# Substitutions in a minibinder against a stress-response A/B barrel protein

The target was a bacterial stress-response A/B barrel domain-containing protein. The site lay toward the end of its chain, where helices adjoin short strands and loops.

Target sequence: MIVQFMRFAFREDSTEEQKTRALALIRRTAAVESVAFSTVGRLLGDPAEGYTHGYSFGLADLGAFERYMYDPVHLAGDPEILPHYAKLHVGLAVSDDPDPELAAKITAVYQGKLAEYPEWERLMAAIPEVRFG

Starting minibinder, 83 residues: SEDAERARRELVEIGRKARARGSSPRGLLLYIFFFFLFQGGRSLETDLEIQRAAMRAYTDDPEVIRAAEAEFLEHERERRRSQ

This is the structural model for those sequences.
């Protein structure tokens, strides 16, 4: 099992209708076959860094991670979701998989997506603030 | 160390690939952030040297290299402080 946590905030110039649609698309992406469980919603508490929402999901294994990253729903959703982000935080992942090379294999899947889908790389690079960890 | 040499070889190759496919400097830098999130455990000084090597494989432009280094240091200092 690989469990990932994300935090984000919408741009101030996004309308309520745009935010509502983006959340619906995020929830649709979080419901694809490769995702074992997910929660998408407002971030509880008052984080000093200006995040407002969180996204948590679990993937059974590396194969599920790869299918998630390349899922047509995920690929089609990101152009309608990512332009509305002011901030994105890619949090730590947790895994009970004993493979000592798991982190390197996850990194390779991410790199492969960036290389194969230059549109996705451009969408990610256009987010005003992206943090990892 | 052997881990540092491996990470350097991998990120230098990624820098070459990013150059060949025409990635933006920020596109490469986001991958480098992702890499160090998952494959960490070295000092900031060591990871800075690895990041420099990757950027030099990506571009000859000294302004791009300096801007990426500044963003890398800001990001990694914050990440390491919050962990």
């Amino acid at each position: 099992m690989i469990v990932q946590f994300m935090r984000f905030a919408f741009r101030e110039d996004s309308t309520e209708e745009q935010k509502t649609r983006a959340l619906a698309l995020i929830r649709r992406t979080a419901a694809v076959e490769s995702v074992a469980f997910s929660t998408v919603g407002r971030l509880l508490g008052d984080p000093a860094e200006g995040y407002t929402h969180g996204y948590s999901f679990g993937l059974a294994d590396l194969g599920a991670f790869e299918r998630y990253m390349y899922d047509p729903v995920h690929l089609a959703g990101d152009p309608e979701i990512l332009p509305h982000y002011a901030k994105l935080h890619v949090g730590l992942a947790v895994s009970d998989d004993p493979d000592p090379e798991l982190a390197a294999k996850i990194t390779a899947v991410y790199q492969g997506k960036l290389a194969e889908y230059p549109e996705w790389e451009r969408l990610m690079a256009a987010i005003p603030e992206v943090r990892f960890g | 160390s052997e881990d540092a040499e491996r990470a350097r070889r991998e990120l230098v190759e990624i820098g070459r690939k990013a150059r060949a496919r025409g990635s933006s400097p920020r596109g490469l830098l986001l991958y480098i952030f992702f890499f160090f999130l998952f494959q960490g455990g070295r000092s900031l000084e060591t990871d800075l040297e690895i990041q420099r090597a990757a950027m030099r494989a990506y571009t000859d432009d000294p302004e791009v290299i300096r801007a990426a280094e500044a963003e890398f240091l800001e990001h990694e200092r914050e990440r390491r402080r919050s962990q």

The binder laid its second helix across a surface running from target Leu92 to Gly133, with its first and fourth helices at the edges. Below, residues numbered 90 or higher belong to the target, and the rest to the binder. All structures and effects on binding were computed, and none was tested experimentally. Each step started from the baseline, the best design up to that point.

## 1. R26E and Q39S

Binder Arg26 hydrogen-bonded to the backbone of target Ala125 and Ile127, while Gln39 lay against Ala103 and Ala104 and bonded to Thr107. The double substitution was predicted to be very damaging. No reliable binding pose emerged. Lost hydrogen bonds were a plausible cause, but neither substitution could be blamed individually.

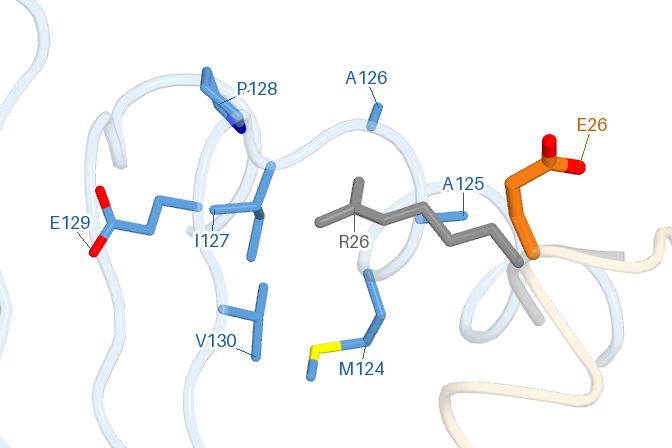
R26E beside target Met124 through Val130, with the old side chain gray, the new one orange and target residues blue. Here and below, any dashes link polar atoms that lie close in one sampled model; the text follows the consensus of the predictions, so the two can differ.

## 2. L30A

Leu30, on the second helix, rested on target Met124 and Val130. Alanine came out far behind in the prediction. It touched only Phe132, so a methyl group was probably too small to fill this hydrophobic patch.

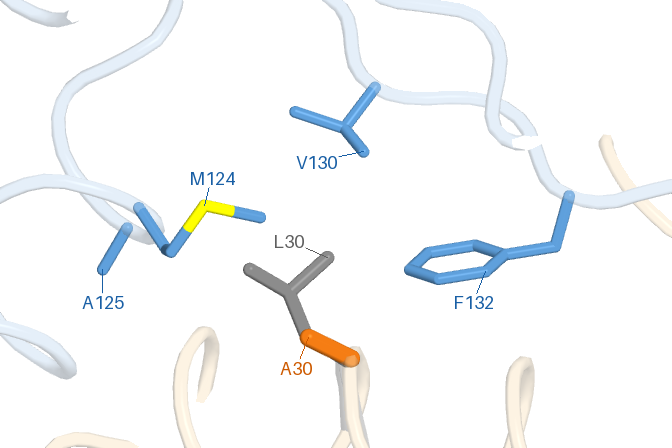
L30A with target Met124, Ala125, Val130 and Phe132.

## 3. R21V

From the first helix, Arg21 contacted target Ala115 and formed a salt bridge with Glu121. The valine variant was predicted to bind worse. Val21 made no lasting target contact, and a hydrogen bond to Glu121 passed from binder Ser23 to Ser24. Losing arginine's reach and charge was the likely cost.

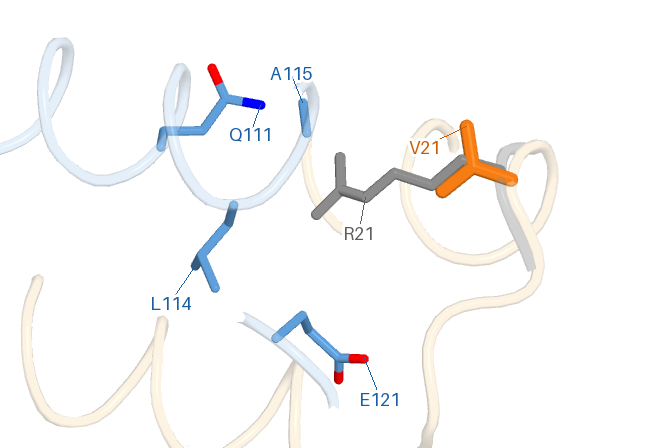
R21V with target Gln111, Leu114, Ala115 and Glu121.

## 4. G27L and F34G

Gly27 only grazed target Glu121 and Ala125, whereas Phe34 nestled among Ile106, Thr107, Tyr110 and Phe132. This pair was computed to be strongly unfavorable, and the binder could not be placed with confidence. Removing the ring may have left a cavity, or leucine may have crowded the interface; the effects were not separated.

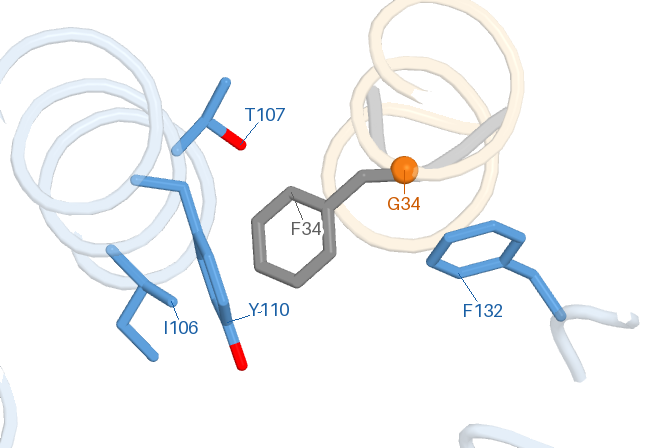
F34G with target Ile106, Thr107, Tyr110 and Phe132.

## 5. L37Y

Leu37 sat against target Leu92, Phe132 and Gly133. Tyrosine was predicted to be tolerated, without gain, and was not kept. It hydrogen-bonded to the backbone of Gly91 and Ala93 but gave up Leu92. The new bonds perhaps only repaid the cost of taking the hydroxyl out of water.

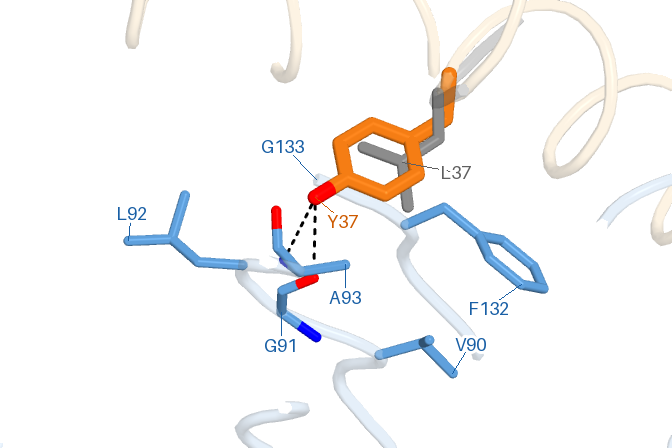
L37Y with target Val90 through Ala93, Phe132 and Gly133.

## 6. L37M

The same leucine, in contact with target Leu92, Phe132 and Gly133, was next changed to methionine. This came out ahead in the prediction and became the baseline. Met37 had the same partners, so the contacts alone did not explain the gain. Its flexible, unbranched chain may have fitted them more comfortably.

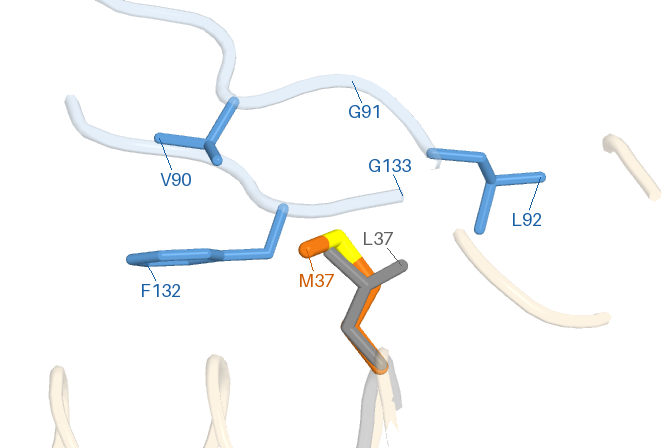
L37M with target Val90, Gly91, Leu92, Phe132 and Gly133.

## 7. R21E

In the new baseline, Arg21 still paired with target Glu121. Reversing its charge was computed to be highly unfavorable. Glu21 found no stable partner, and hydrogen bonds from Ser23 to Glu121 and from Arg26 to Pro128 disappeared, although other contacts formed. Repulsion from Glu121 would explain why glutamate cost more than neutral valine had.

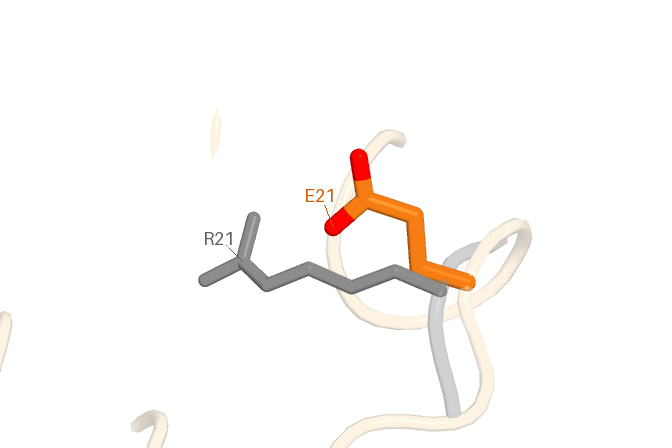
R21E, with the old binder laid onto the new pose and no target residue near enough to draw.

## 8. R79F

Arg79, on the fourth helix, touched Gly133, the last residue of the target chain. With phenylalanine there, the design was predicted to bind worse. The contact persisted, leaving no obvious structural cause, though a positive charge may have been useful near the target's carboxyl end.

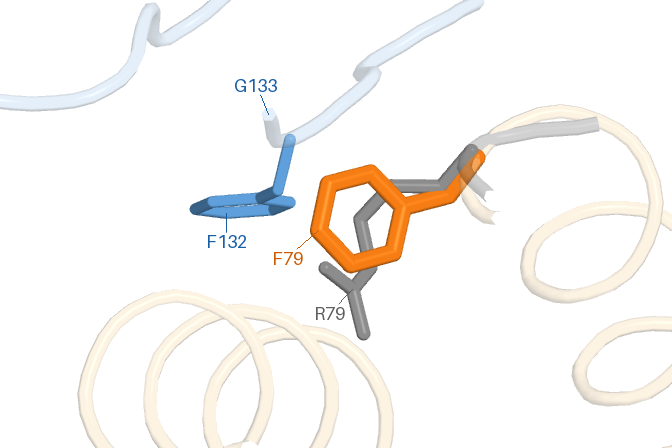
R79F with target Phe132 and Gly133.

## 9. E78S

Glu78 formed a salt bridge with target Arg131. Serine left the prediction essentially unchanged, and the baseline stood. Ser78 scarcely reached the arginine, suggesting that the bridge contributed little overall, as is common for ion pairs at an interface's rim.

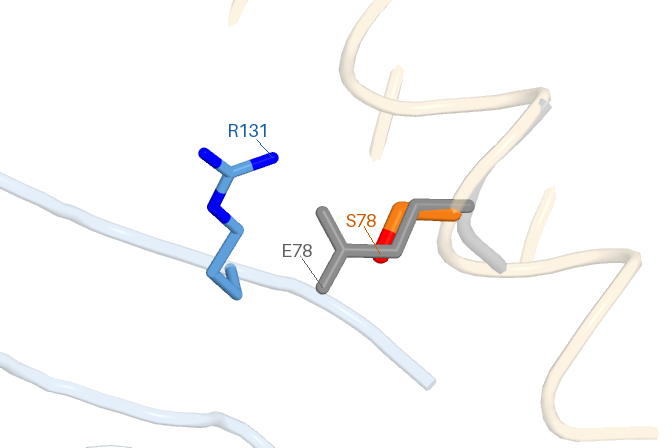
E78S with target Arg131.

## 10. G27H and Y31L

Gly27 lay just within reach of target Glu121 and Ala125, and Tyr31 covered Tyr110, Gln111 and Leu114. Together the substitutions came out far behind in the prediction. His27 met Leu114 and hydrogen-bonded to Glu121, while Leu31 retained only Leu114. Farther along, Met37, Phe38 and Gln39 lost contact with Leu92, Ile106 and Ala104, respectively. Bulk at position 27 might have shifted the helix, consistent with step 4, but it was never introduced alone.

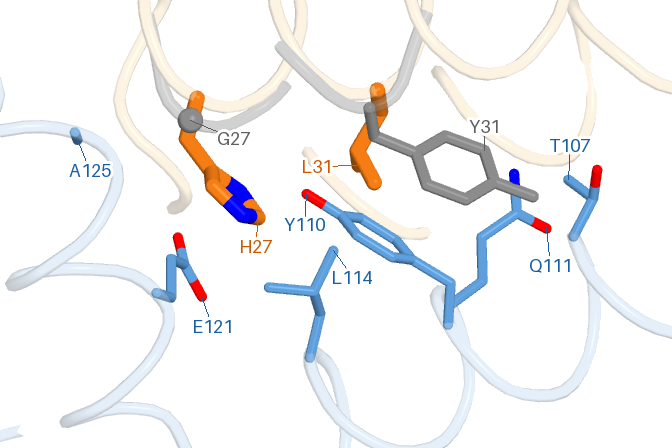
Y31L and G27H with target Thr107, Tyr110, Gln111, Leu114, Glu121 and Ala125.

## 11. Y31N and H75I

Tyr31 lay across target Tyr110, Gln111 and Leu114; His75 contacted Arg131 and Phe132 and hydrogen-bonded to the latter's backbone. The combination was predicted to be advantageous, and both substitutions entered the baseline.

Asn31 hydrogen-bonded to Gln111 and still touched Leu114, while Ile75 leaned on Arg131. Binder Arg21 picked up Ala115, and Arg26 and Leu30 picked up Ala125, though Phe34 lost Thr107. The binder may have settled more closely against the target's helices, but either substitution could have been responsible.

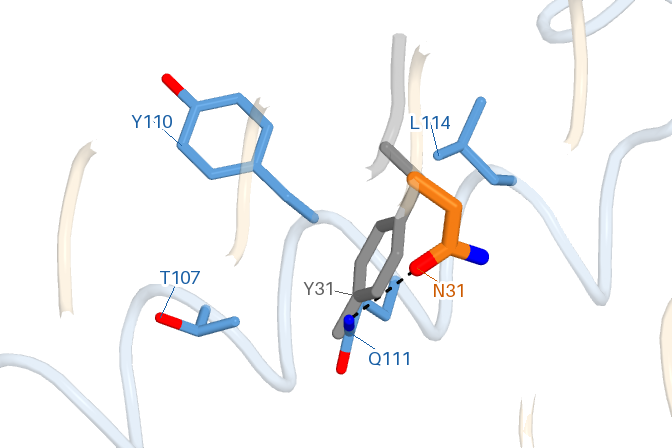
Y31N with target Thr107, Tyr110, Gln111 and Leu114.

## 12. I14Q

By now Ile14, on the first helix, only brushed target Gln111. Glutamine was computed to be favorable and was carried forward. Gln14 packed against Gln111, while Asn31 lost its contact with Leu114. A longer side chain with a polar tip probably suited the target's amide better than a branched hydrocarbon did.

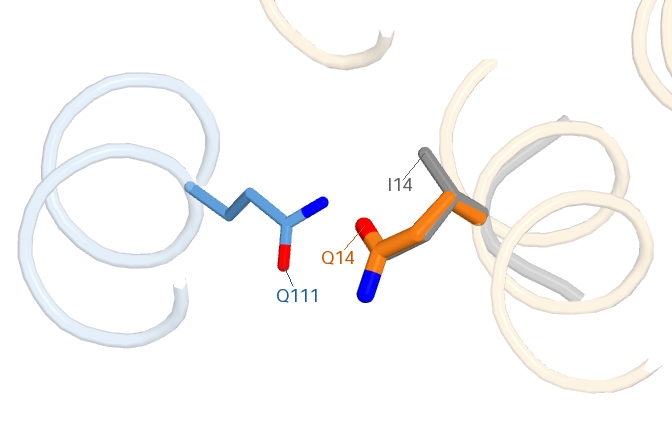
I14Q with target Gln111.

## 13. L30F

Leu30 was surrounded by target Met124, Ala125, Val130 and Phe132. Phenylalanine came out level in the prediction, so leucine stayed. The ring kept all those neighbors except Ala125. Taken with the alanine result, this suggested that the patch needed hydrophobic bulk but allowed some freedom of shape.

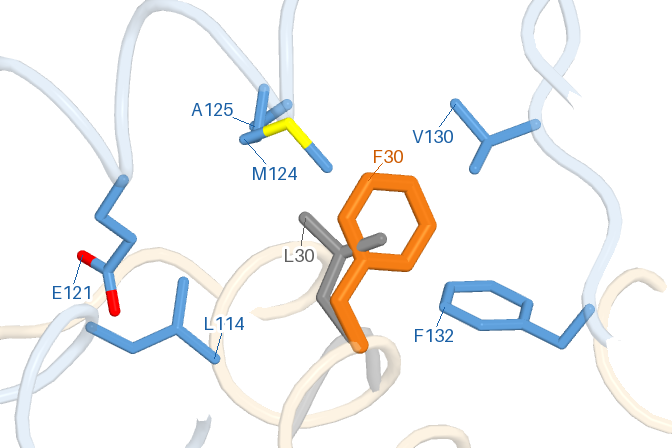
L30F with target Leu114, Glu121, Met124, Ala125, Val130 and Phe132.

## 14. L30F and R79M

Here the change at Leu30, amid target Met124, Ala125, Val130 and Phe132, was joined by one at Arg79, which now touched Phe132 and Gly133. The resulting design was predicted to bind worse. Phe30 again lost Ala125, Met79 kept arginine's partners, and Ser24 and Asn31 gained backbone hydrogen bonds to the target. Since L30F alone had been neutral, R79M was the likelier cause, perhaps through loss of charge.

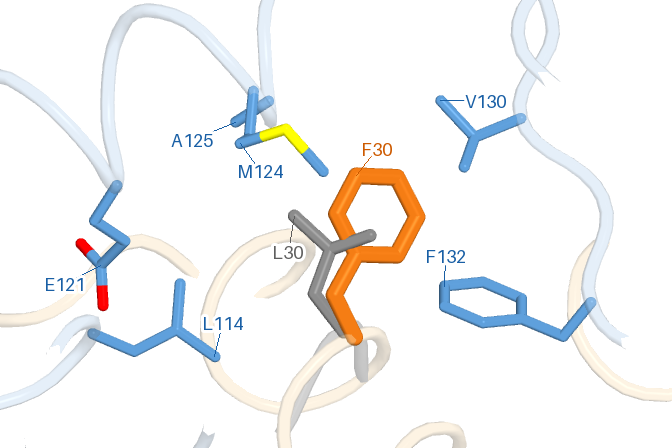
L30F in the double variant, with target Leu114, Glu121, Met124, Ala125, Val130 and Phe132.

## 15. S23K

Ser23, in the loop before the second helix, hydrogen-bonded to target Glu121. Lysine was predicted to be severely damaging. It formed a salt bridge with Glu121 and bonded to the Leu114 backbone, but Gln14 lost Gln111, Arg21 lost Ala115, and Arg26 lost its hydrogen bond to Pro128. Making room for lysine may have disturbed more than its own contacts repaid.

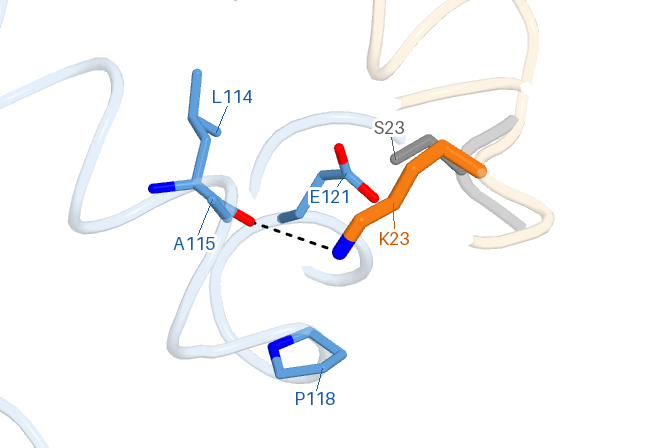
S23K with target Leu114, Ala115, Pro118 and Glu121.

## 16. L28F and F35Y

Leu28 made only glancing contact with target Glu121, and Phe35 rested on Thr107. The pair was computed to be about neutral and was not adopted. Both new residues behaved like the old ones, and Gln39 gained contact with Ala103. Apparently neither the added ring nor the hydroxyl found anything new to engage.

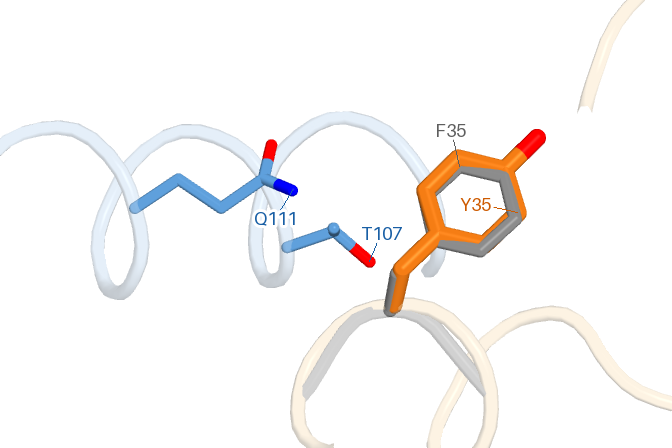
F35Y with target Thr107 and Gln111.

## 17. R79E

Arg79 lay along target Phe132 and Gly133. Glutamate came out behind in the prediction. It preserved those contacts, but neighboring binder Glu78 now sat close to the like-charged target Glu129. With the phenylalanine and methionine results, this pointed to a preference for positive charge at position 79.

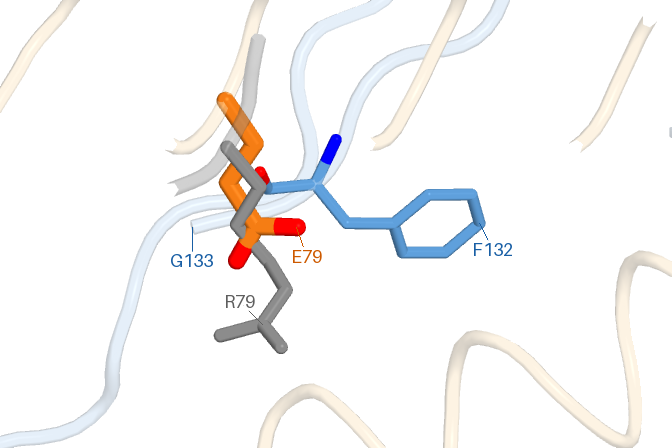
R79E with target Phe132 and Gly133.

## 18. S23R

Ser23, hydrogen-bonded to target Glu121, was this time replaced by arginine. The substitution was predicted to be tolerated, with no advantage, and serine remained. Arg23 paired with Glu121, touched Pro118 and bonded to the backbone of Leu114 and Ala115. As with lysine, Gln14 and Arg21 lost packing, but Arg26 kept its bond to Pro128. That, along with arginine's broader contacts, may explain why the two basic residues fared so differently.

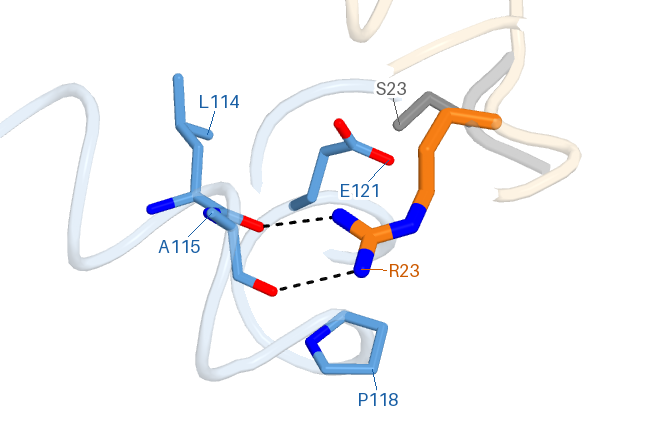
S23R with target Leu114, Ala115, Pro118 and Glu121.

## 19. I75F

Ile75 leaned on target Arg131. Phenylalanine was computed to be unfavorable. The ring moved onto Phe132, and binder Arg79 lost both Phe132 and Gly133; elsewhere, Phe34 lost Val90 and Phe38 gained Ala93. The larger side chain probably displaced Arg79 from the end of the target chain.

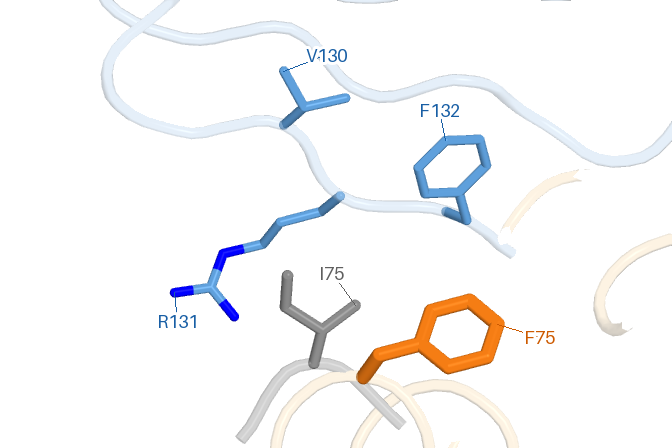
I75F with target Val130, Arg131 and Phe132.

## The final design

The best design was the baseline reached at step 12, carrying I14Q, Y31N, L37M and H75I. It came out far ahead of the start in the prediction, and its interface was modeled with confidence.

Final sequence: SEDAERARRELVEQGRKARARGSSPRGLLLNIFFFFMFQGGRSLETDLEIQRAAMRAYTDDPEVIRAAEAEFLEIERERRRSQ

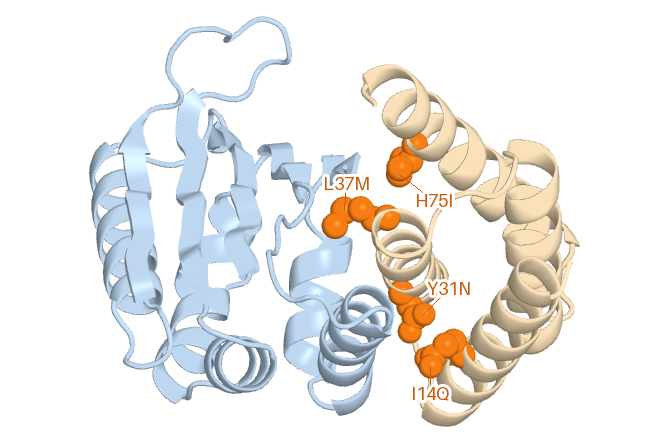
The final complex, with the target pale blue, the binder pale orange and side chains that differ from the start as orange spheres.

## What this target wants from a binder

The predictions favored a hydrophobic face on the binder's second helix, with Leu30, Phe33, Phe34 and Met37 gathered around target Phe132, and Phe38 against Ala103, Ile106 and Tyr110. Position 30 needed bulk, from leucine or phenylalanine, and position 37 did best with methionine. Opposite target Gln111, the favored design had amides: Gln14, which helped on its own, and Asn31, whose benefit could not be separated from that of Ile75 against Arg131.

At the edges, the predictions favored arginine at position 21, near target Ala115 and Glu121, and at position 79, by the chain's end. Ser23 hydrogen-bonded to Glu121, Gln39 to Thr107, and Arg26 to the backbone of Ala125, Ile127 and Pro128.

They disfavored acidic or hydrophobic replacements at 21 and 79, alanine at 30, lysine at 23 and phenylalanine at 75. Enlarging Gly27, removing the Phe34 ring and reversing the charge of Arg26 also looked risky, though each was seen only in combination. An added hydrogen bond or salt bridge did not by itself ensure better predicted binding.